Biochemist: Which surface does this antibody Fv cover?

Structural biologist: A mostly helical face near the C-terminus of a Sphingomonas blue-light sensor that uses FAD, with hydrophobic side chains flanked by charged ones. Every structure and binding outcome here is computed, not measured.

Biochemist: The target is: MLRRIIYISKSRMGPDPSGIAAIVSSSISRNAKTDVTGMLWADGHHFAQVLEGDPSAVEQTMGRIRTDLRHADIEVLFDRQVSSRQFGQWSMRRAADDEESARGSAFIIGFALNIPTAPAQRLYQIVLASDEQGK

The starting Fv is: VH: EVQLVESGGDLVKPGGSLKLSCAASRFDVEDFIMSWVRQTPDKRLEWVATIRPDSSVGYYPDSVKGRFTISRDNAKNTLYLQMSSLRSEDTAMYYCARLNIVYLAYWGQGTSVTVSS VL: DVVMTQTPLSLPVSLGDQASISCRSSQSLLYSNGINLLHWYLQKPGQSPKVLMYKASNRASGVSDRFSGSGSGTDFTLKISRVEAEDLGVYFCSQTDGYTMTFGAGTKLELK

Modelled complex:
Amino acid sequence: MLRRIIYISKSRMGPDPSGIAAIVSSSISRNAKTDVTGMLWADGHHFAQVLEGDPSAVEQTMGRIRTDLRHADIEVLFDRQVSSRQFGQWSMRRAADDEESARGSAFIIGFALNIPTAPAQRLYQIVLASDEQGK
Amino acid sequence: EVQLVESGGDLVKPGGSLKLSCAASRFDVEDFIMSWVRQTPDKRLEWVATIRPDSSVGYYPDSVKGRFTISRDNAKNTLYLQMSSLRSEDTAMYYCARLNIVYLAYWGQGTSVTVSS
Amino acid sequence: DVVMTQTPLSLPVSLGDQASISCRSSQSLLYSNGINLLHWYLQKPGQSPKVLMYKASNRASGVSDRFSGSGSGTDFTLKISRVEAEDLGVYFCSQTDGYTMTFGAGTKLELK
Repeated sequence: MLRRIIYISKSRMGPDPSGIAAIVSSSISRNAKTDVTGMLWADGHHFAQVLEGDPSAVEQTMGRIRTDLRHADIEVLFDRQVSSRQFGQWSMRRAADDEESARGSAFIIGFALNIPTAPAQRLYQIVLASDEQGK
Repeated sequence: EVQLVESGGDLVKPGGSLKLSCAASRFDVEDFIMSWVRQTPDKRLEWVATIRPDSSVGYYPDSVKGRFTISRDNAKNTLYLQMSSLRSEDTAMYYCARLNIVYLAYWGQGTSVTVSS
Repeated sequence: DVVMTQTPLSLPVSLGDQASISCRSSQSLLYSNGINLLHWYLQKPGQSPKVLMYKASNRASGVSDRFSGSGSGTDFTLKISRVEAEDLGVYFCSQTDGYTMTFGAGTKLELK
């Protein structure tokens, strides 16, 4: 049994790519230990993230995320039990405009555009404008 | 290799109907934003239809809205364009394409539609 | 509708020349984070279009660094530093937001 959470937040970081790379690196290490998987989108002003895994492991991860000073104003758009992973290949991956990220980004776009709410519209815009620093 | 192969293009009379197919390989059409784009005889490109992941809702420009329907059959991994009330200005090479969110990353080779008396 | 205007429509060149193609949109393509959702495609003779540049200045995979894109808002430029035979064809600019897309009329890059 799996839980999936999708959320958006405001970044408190500058555009320095080393800061986001450090977030991704530490997330990979922690998530691998608990079999949590997901993807991160960043547009320089906002984050969007999906997390999947065992419900208790996902809750533990969200606890750390809620207290992380590198962002604020977290809005959860999806928090439900699911039957299978959509992002199971990565303990965490920052989305890029490449083949490896394309399926995950398309999934989030499909999710956002099927829900007529302001947070879903913001999620859509974050994914469209995601900044591929380091490419 | 990702592949898209269009078929079903034909010569039809004005007012007629035609259904185009696009067979996809090496990815699932249900997982991606898929589009039809046409190239008219003057070589201009015109967007025709888009369908989003896990949705049956299509999006269309006004020039074809109400006449064209994009759909997919996930079991056959195939995208469709049902065209009706065809007009001479619908004459074009029709391409199936898969988006990488913001750009058309993969295009088929196209299928030709001619609408003529 | 967002109208995309390309100039010139035909660009005769000699191999080794610099080439420059302009694209103007009727509405700003600039998002608040500084990203422009403007893309370039190349259609070589007898082929389907293929993505060349995305988000104004990013080269698609496998595209030579002889290509560069610039501009913001409503005015964009694609430059080729040294034209080679494989660059010949029709260049299209385009905007897309995952819903809709519009294309410029194309610029045919051809030998003098």

Numbering is sequential along each chain. Is heavy-chain I101V + light-chain Y31Q predicted to compromise binding?

Structural biologist: No, it's a predicted improvement and becomes the reference, our best design so far. In CDR-H3, valine keeps isoleucine's packing on target S105, I109 and L128. In CDR-L1, glutamine rests on target A129, as tyrosine does. Smaller side chains evidently suffice, but the contacts don't explain the gain.

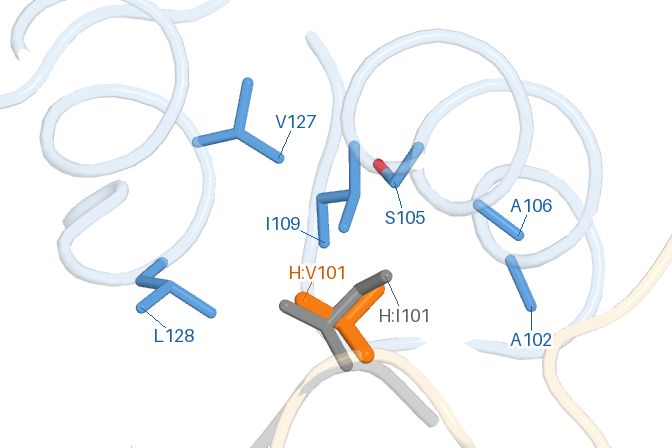
Heavy-chain I101V near target S105, I109 and L128, with the old side chain gray, the new one orange and target residues blue. Throughout, dashed lines are the polar contacts of just the one model drawn; some don't hold up in repeat predictions, and the text doesn't count them.

Biochemist: How should heavy-chain F32W + light-chain S32G + light-chain Y54F rank?

Structural biologist: Below the reference in predicted binding. Tryptophan keeps phenylalanine's CDR-H1 contacts with target A102 and R103, and the framework ring at light-chain 54 still meets target D97. Glycine gives up serine's faint touch on target H45 and may loosen CDR-L1, but no swap can be singled out.

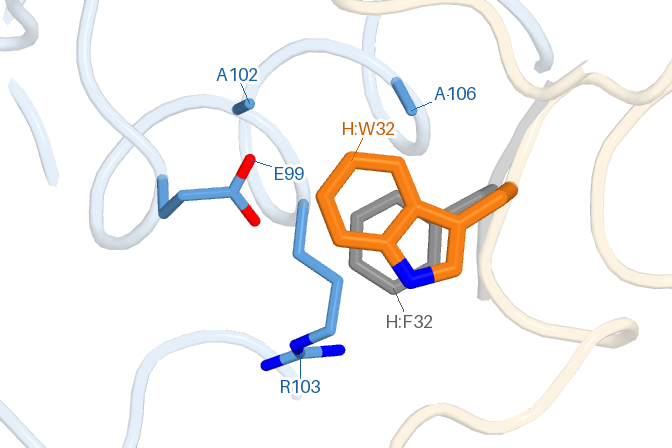
Heavy-chain F32W beside target A102 and R103.

Biochemist: Is light-chain Y54V + N58F expected to enhance or reduce affinity?

Structural biologist: It's expected to reduce it. Valine hardly reaches target D97, where tyrosine packs. In CDR-L2, phenylalanine lies against target Q133 but cannot make asparagine's hydrogen bond to it. Heavy-chain R52 also loses its bond to the target's L113 backbone.

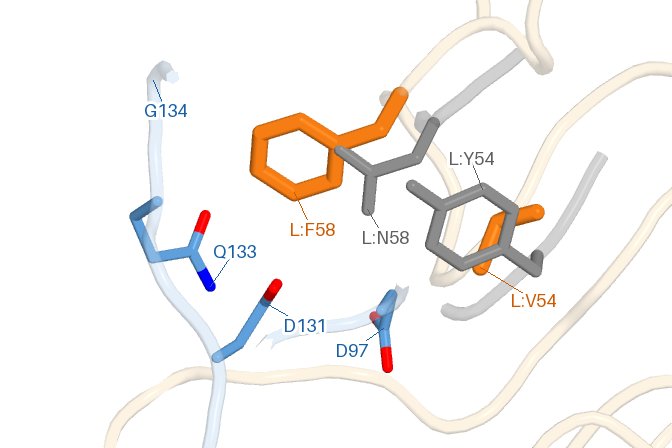
Light-chain Y54V + N58F near target D97 and Q133.

Biochemist: Does heavy-chain D31Y compromise binding?

Structural biologist: Yes, severely, by prediction. This CDR-H1 aspartate lies against target R103, and with tyrosine the complex cannot be modelled reliably. A small acid probably suits that arginine better than a bulky neutral ring.

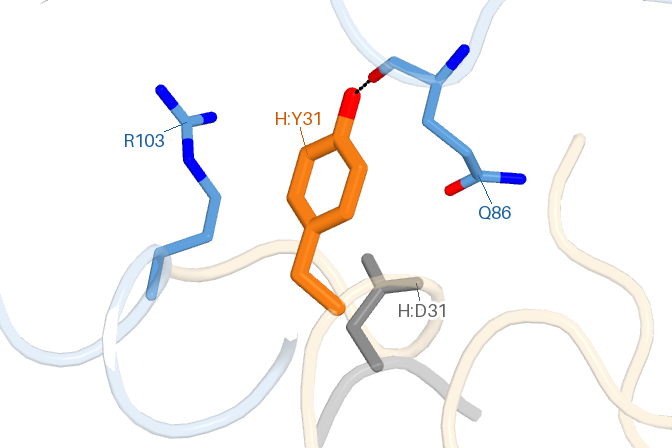
Heavy-chain D31Y with target Q86 and R103.

Biochemist: Where should heavy-chain R52K rank?

Structural biologist: Below the reference in predicted binding. In CDR-H2, arginine packs on target L113 and hydrogen-bonds to its backbone and to target N114. Lysine retains only the N114 bond. The charge is unchanged, so arginine's reach and broad guanidinium group seem to matter.

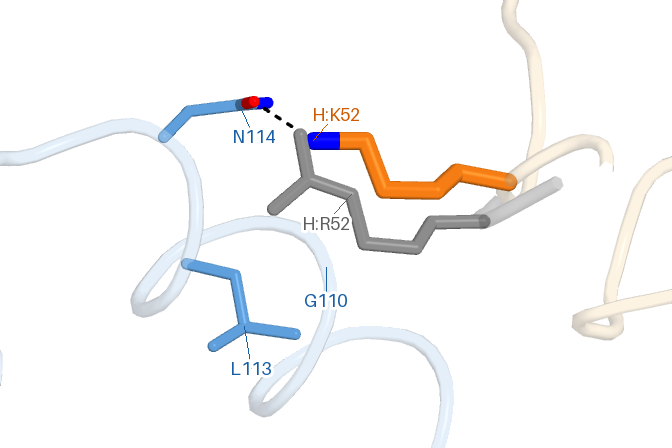
Heavy-chain R52K beside target G110, L113 and N114.

Biochemist: What is expected of affinity with heavy-chain D31P + F32K + Y59H?

Structural biologist: A large reduction, with no trustworthy binding geometry. The CDR-H1 swaps remove the acid beside target R103 and the ring covering target A102 and R103, and lysine may repel the arginine. Heavy-chain Y59, in CDR-H2, has no lasting contact to lose. I suspect CDR-H1, though the swaps aren't separated.

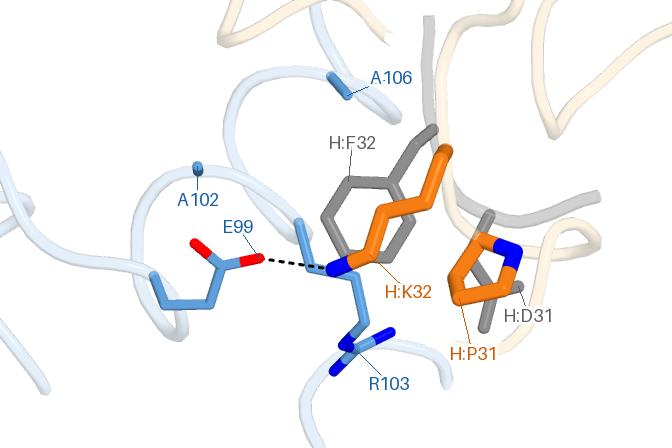
Heavy-chain D31P + F32K near target A102 and R103.

Biochemist: Does heavy-chain D54N + Y59F compromise binding?

Structural biologist: No, it's predicted to roughly match the reference, which stays. Both sit in CDR-H2. Position 54 only grazes target F107 before and after, and neither ring at 59 engages the target steadily. The charge and hydroxyl seem dispensable in this design.

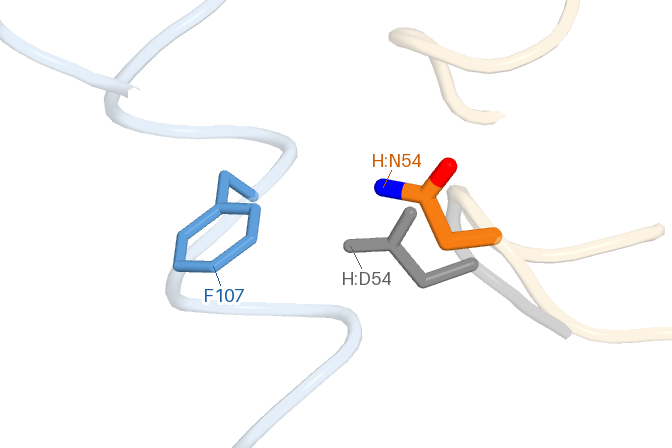
Heavy-chain D54N beside target F107.

Biochemist: How should heavy-chain I33V + heavy-chain Y106R + light-chain Y54R rank?

Structural biologist: Far below the reference in predicted binding. Valine loses isoleucine's CDR-H1 packing on target A106. In CDR-H3, arginine replaces tyrosine's hydrogen bond to target E99 with a salt bridge. The light-chain arginine keeps the packing on target D97, adds a salt bridge there and bonds to the target's D131 backbone. Heavy-chain D31 also pairs with target R103. Those gains don't explain the drop, but salt bridges cost desolvation and may not repay lost packing.

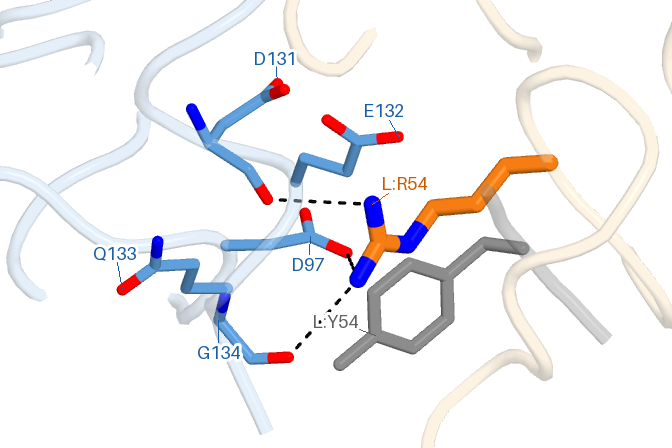
Light-chain Y54R near target D97 and D131.

Biochemist: Should heavy-chain F32K + heavy-chain R98Y + light-chain Q31F enhance or reduce affinity?

Structural biologist: It's expected to reduce it sharply, and the Fv's placement becomes uncertain. The swaps remove the ring on target A102 and R103, a CDR-H3 arginine paired with target E99, and the glutamine on target A129. Any of these could contribute.

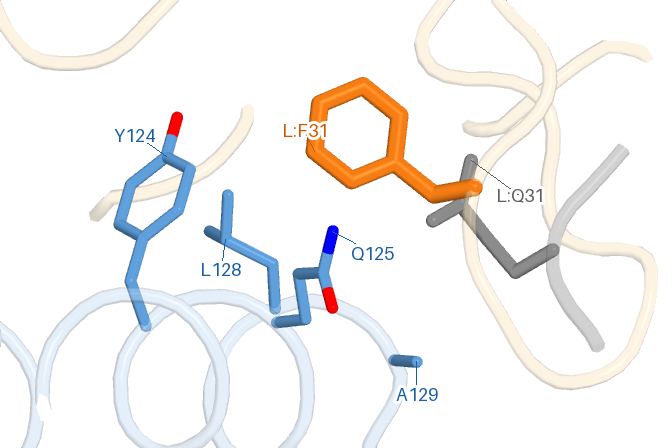
Light-chain Q31F near target Q125, L128 and A129.

Biochemist: Does light-chain K55R compromise binding?

Structural biologist: Yes, in the prediction. Arginine keeps this CDR-L2 lysine's salt bridge to target D97, but loses its packing there and its hydrogen bond to the target's S130 backbone. Light-chain L37 also leaves target L128. The larger head group may fit poorly.

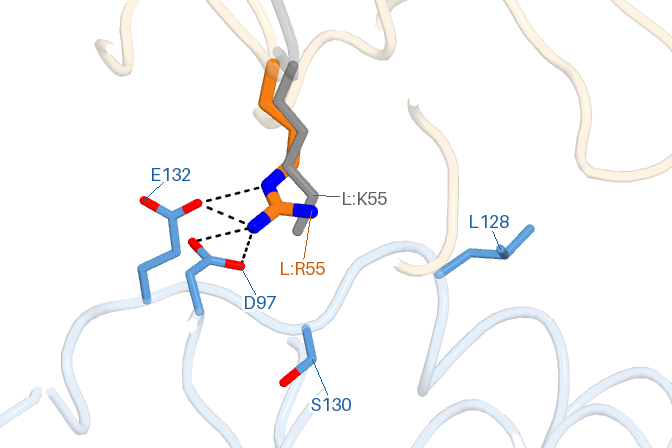
Light-chain K55R near target D97, L128 and S130.

Biochemist: Where should heavy-chain N100H + heavy-chain A105K + light-chain Y99F rank?

Structural biologist: Above the reference in predicted binding, so it takes over. In CDR-H3, asparagine only skims the target, whereas histidine hydrogen-bonds to target D97 and packs on target A102. Lysine reaches target E99 for a salt bridge that alanine cannot make. In CDR-L3, phenylalanine keeps tyrosine's packing on target L113. Heavy-chain R52 gains packing on target N114, while light-chain Y54 leaves target D97. Complementing the acidic patch plausibly helps, though the swaps share the credit.

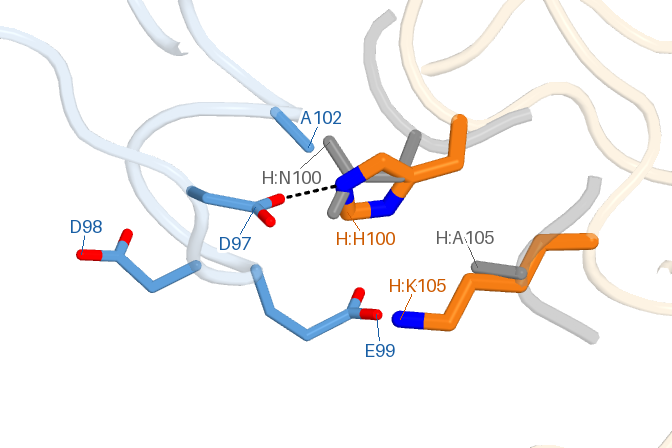
Heavy-chain N100H + A105K near target D97, E99 and A102.

Biochemist: Is heavy-chain I33V alone expected to enhance or reduce affinity?

Structural biologist: Expected to reduce it. Isoleucine packs on target I109 in this reference, while valine merely brushes target A106. The extra carbon seems necessary to reach the hydrophobic surface.

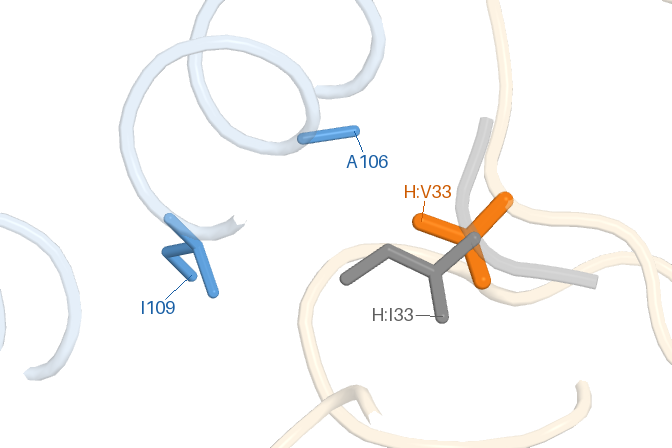
Heavy-chain I33V beside target A106 and I109.

Biochemist: Does heavy-chain R98H + Y106L compromise binding?

Structural biologist: Yes, the predicted loss is large. Both CDR-H3 positions let go of target E99: arginine's salt bridge disappears, along with tyrosine's hydrogen bond and packing. Histidine is shorter and mostly neutral, and leucine has no hydroxyl. Contacts with target I109, N114 and Y124 are lost too, suggesting a wider shift.

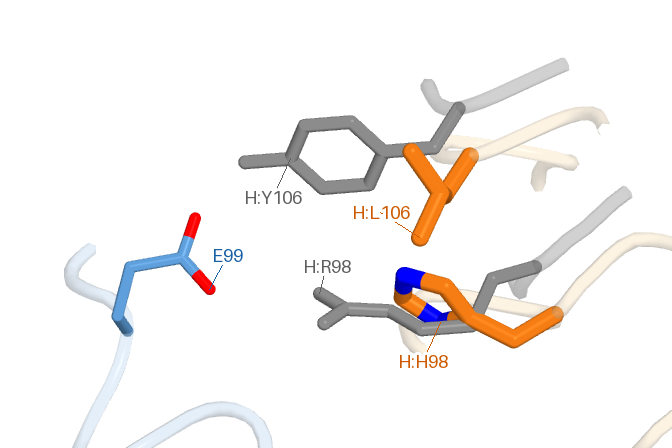
Heavy-chain R98H + Y106L beside target E99.

Biochemist: How should light-chain M101R rank?

Structural biologist: Above the reference in predicted binding, and it's kept. Neither side chain at this CDR-L3 position contacts the target steadily. Light-chain I35 gains packing on target L128, while heavy-chain H100 leaves target A102 and light-chain D97 loses its backbone bond to target Y124. The effect may be indirect, and the contacts don't settle it.

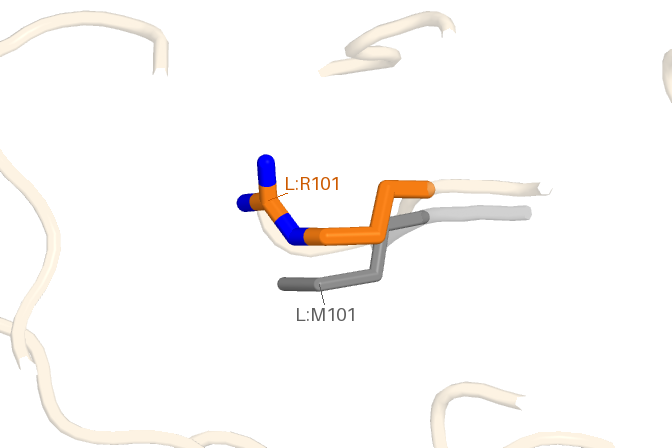
Light-chain M101R, with no target residue near enough to draw.

Biochemist: Which design is best overall?

Structural biologist: That one, which carries heavy-chain N100H + I101V + A105K and light-chain Y31Q + Y99F + M101R. Its interface is confidently modelled, and its predicted binding is far better than the starting design's.

Its sequence is: VH: EVQLVESGGDLVKPGGSLKLSCAASRFDVEDFIMSWVRQTPDKRLEWVATIRPDSSVGYYPDSVKGRFTISRDNAKNTLYLQMSSLRSEDTAMYYCARLHVVYLKYWGQGTSVTVSS VL: DVVMTQTPLSLPVSLGDQASISCRSSQSLLQSNGINLLHWYLQKPGQSPKVLMYKASNRASGVSDRFSGSGSGTDFTLKISRVEAEDLGVYFCSQTDGFTRTFGAGTKLELK

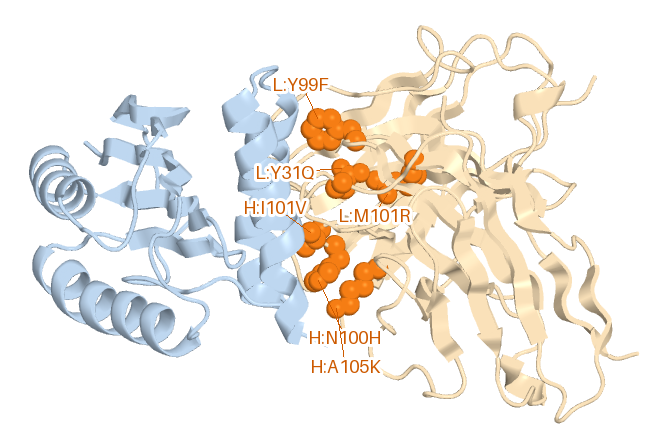
The final complex, with the target pale blue, the Fv pale orange and side chains that differ from the start as orange spheres.

Biochemist: What does this target want from a binder?

Structural biologist: The predictions favor cations and hydrogen-bond donors at its acidic patch: heavy-chain R98, K105 and Y106 on target E99, and heavy-chain H100 on target D97. Target R103 suits a small acid and an aromatic ring, heavy-chain D31 and F32.

The hydrophobic surface takes nonpolar partners: heavy-chain I33 and V101 on target I109, light-chain F99 on target L113, and heavy-chain V101 and V102 with light-chain I35 and L37 on target L128.

At the edges, the predictions favor arginine at heavy-chain 52, by target N114, and lysine at light-chain 55, which in the final model pairs with target D131 and E132. There, light-chain Q31 and N33 also hydrogen-bond to target Q125.

They argue against interchanging that arginine or lysine with the other, shortening heavy-chain I33, putting a bulky ring at heavy-chain 31, or stripping target E99 of its partners.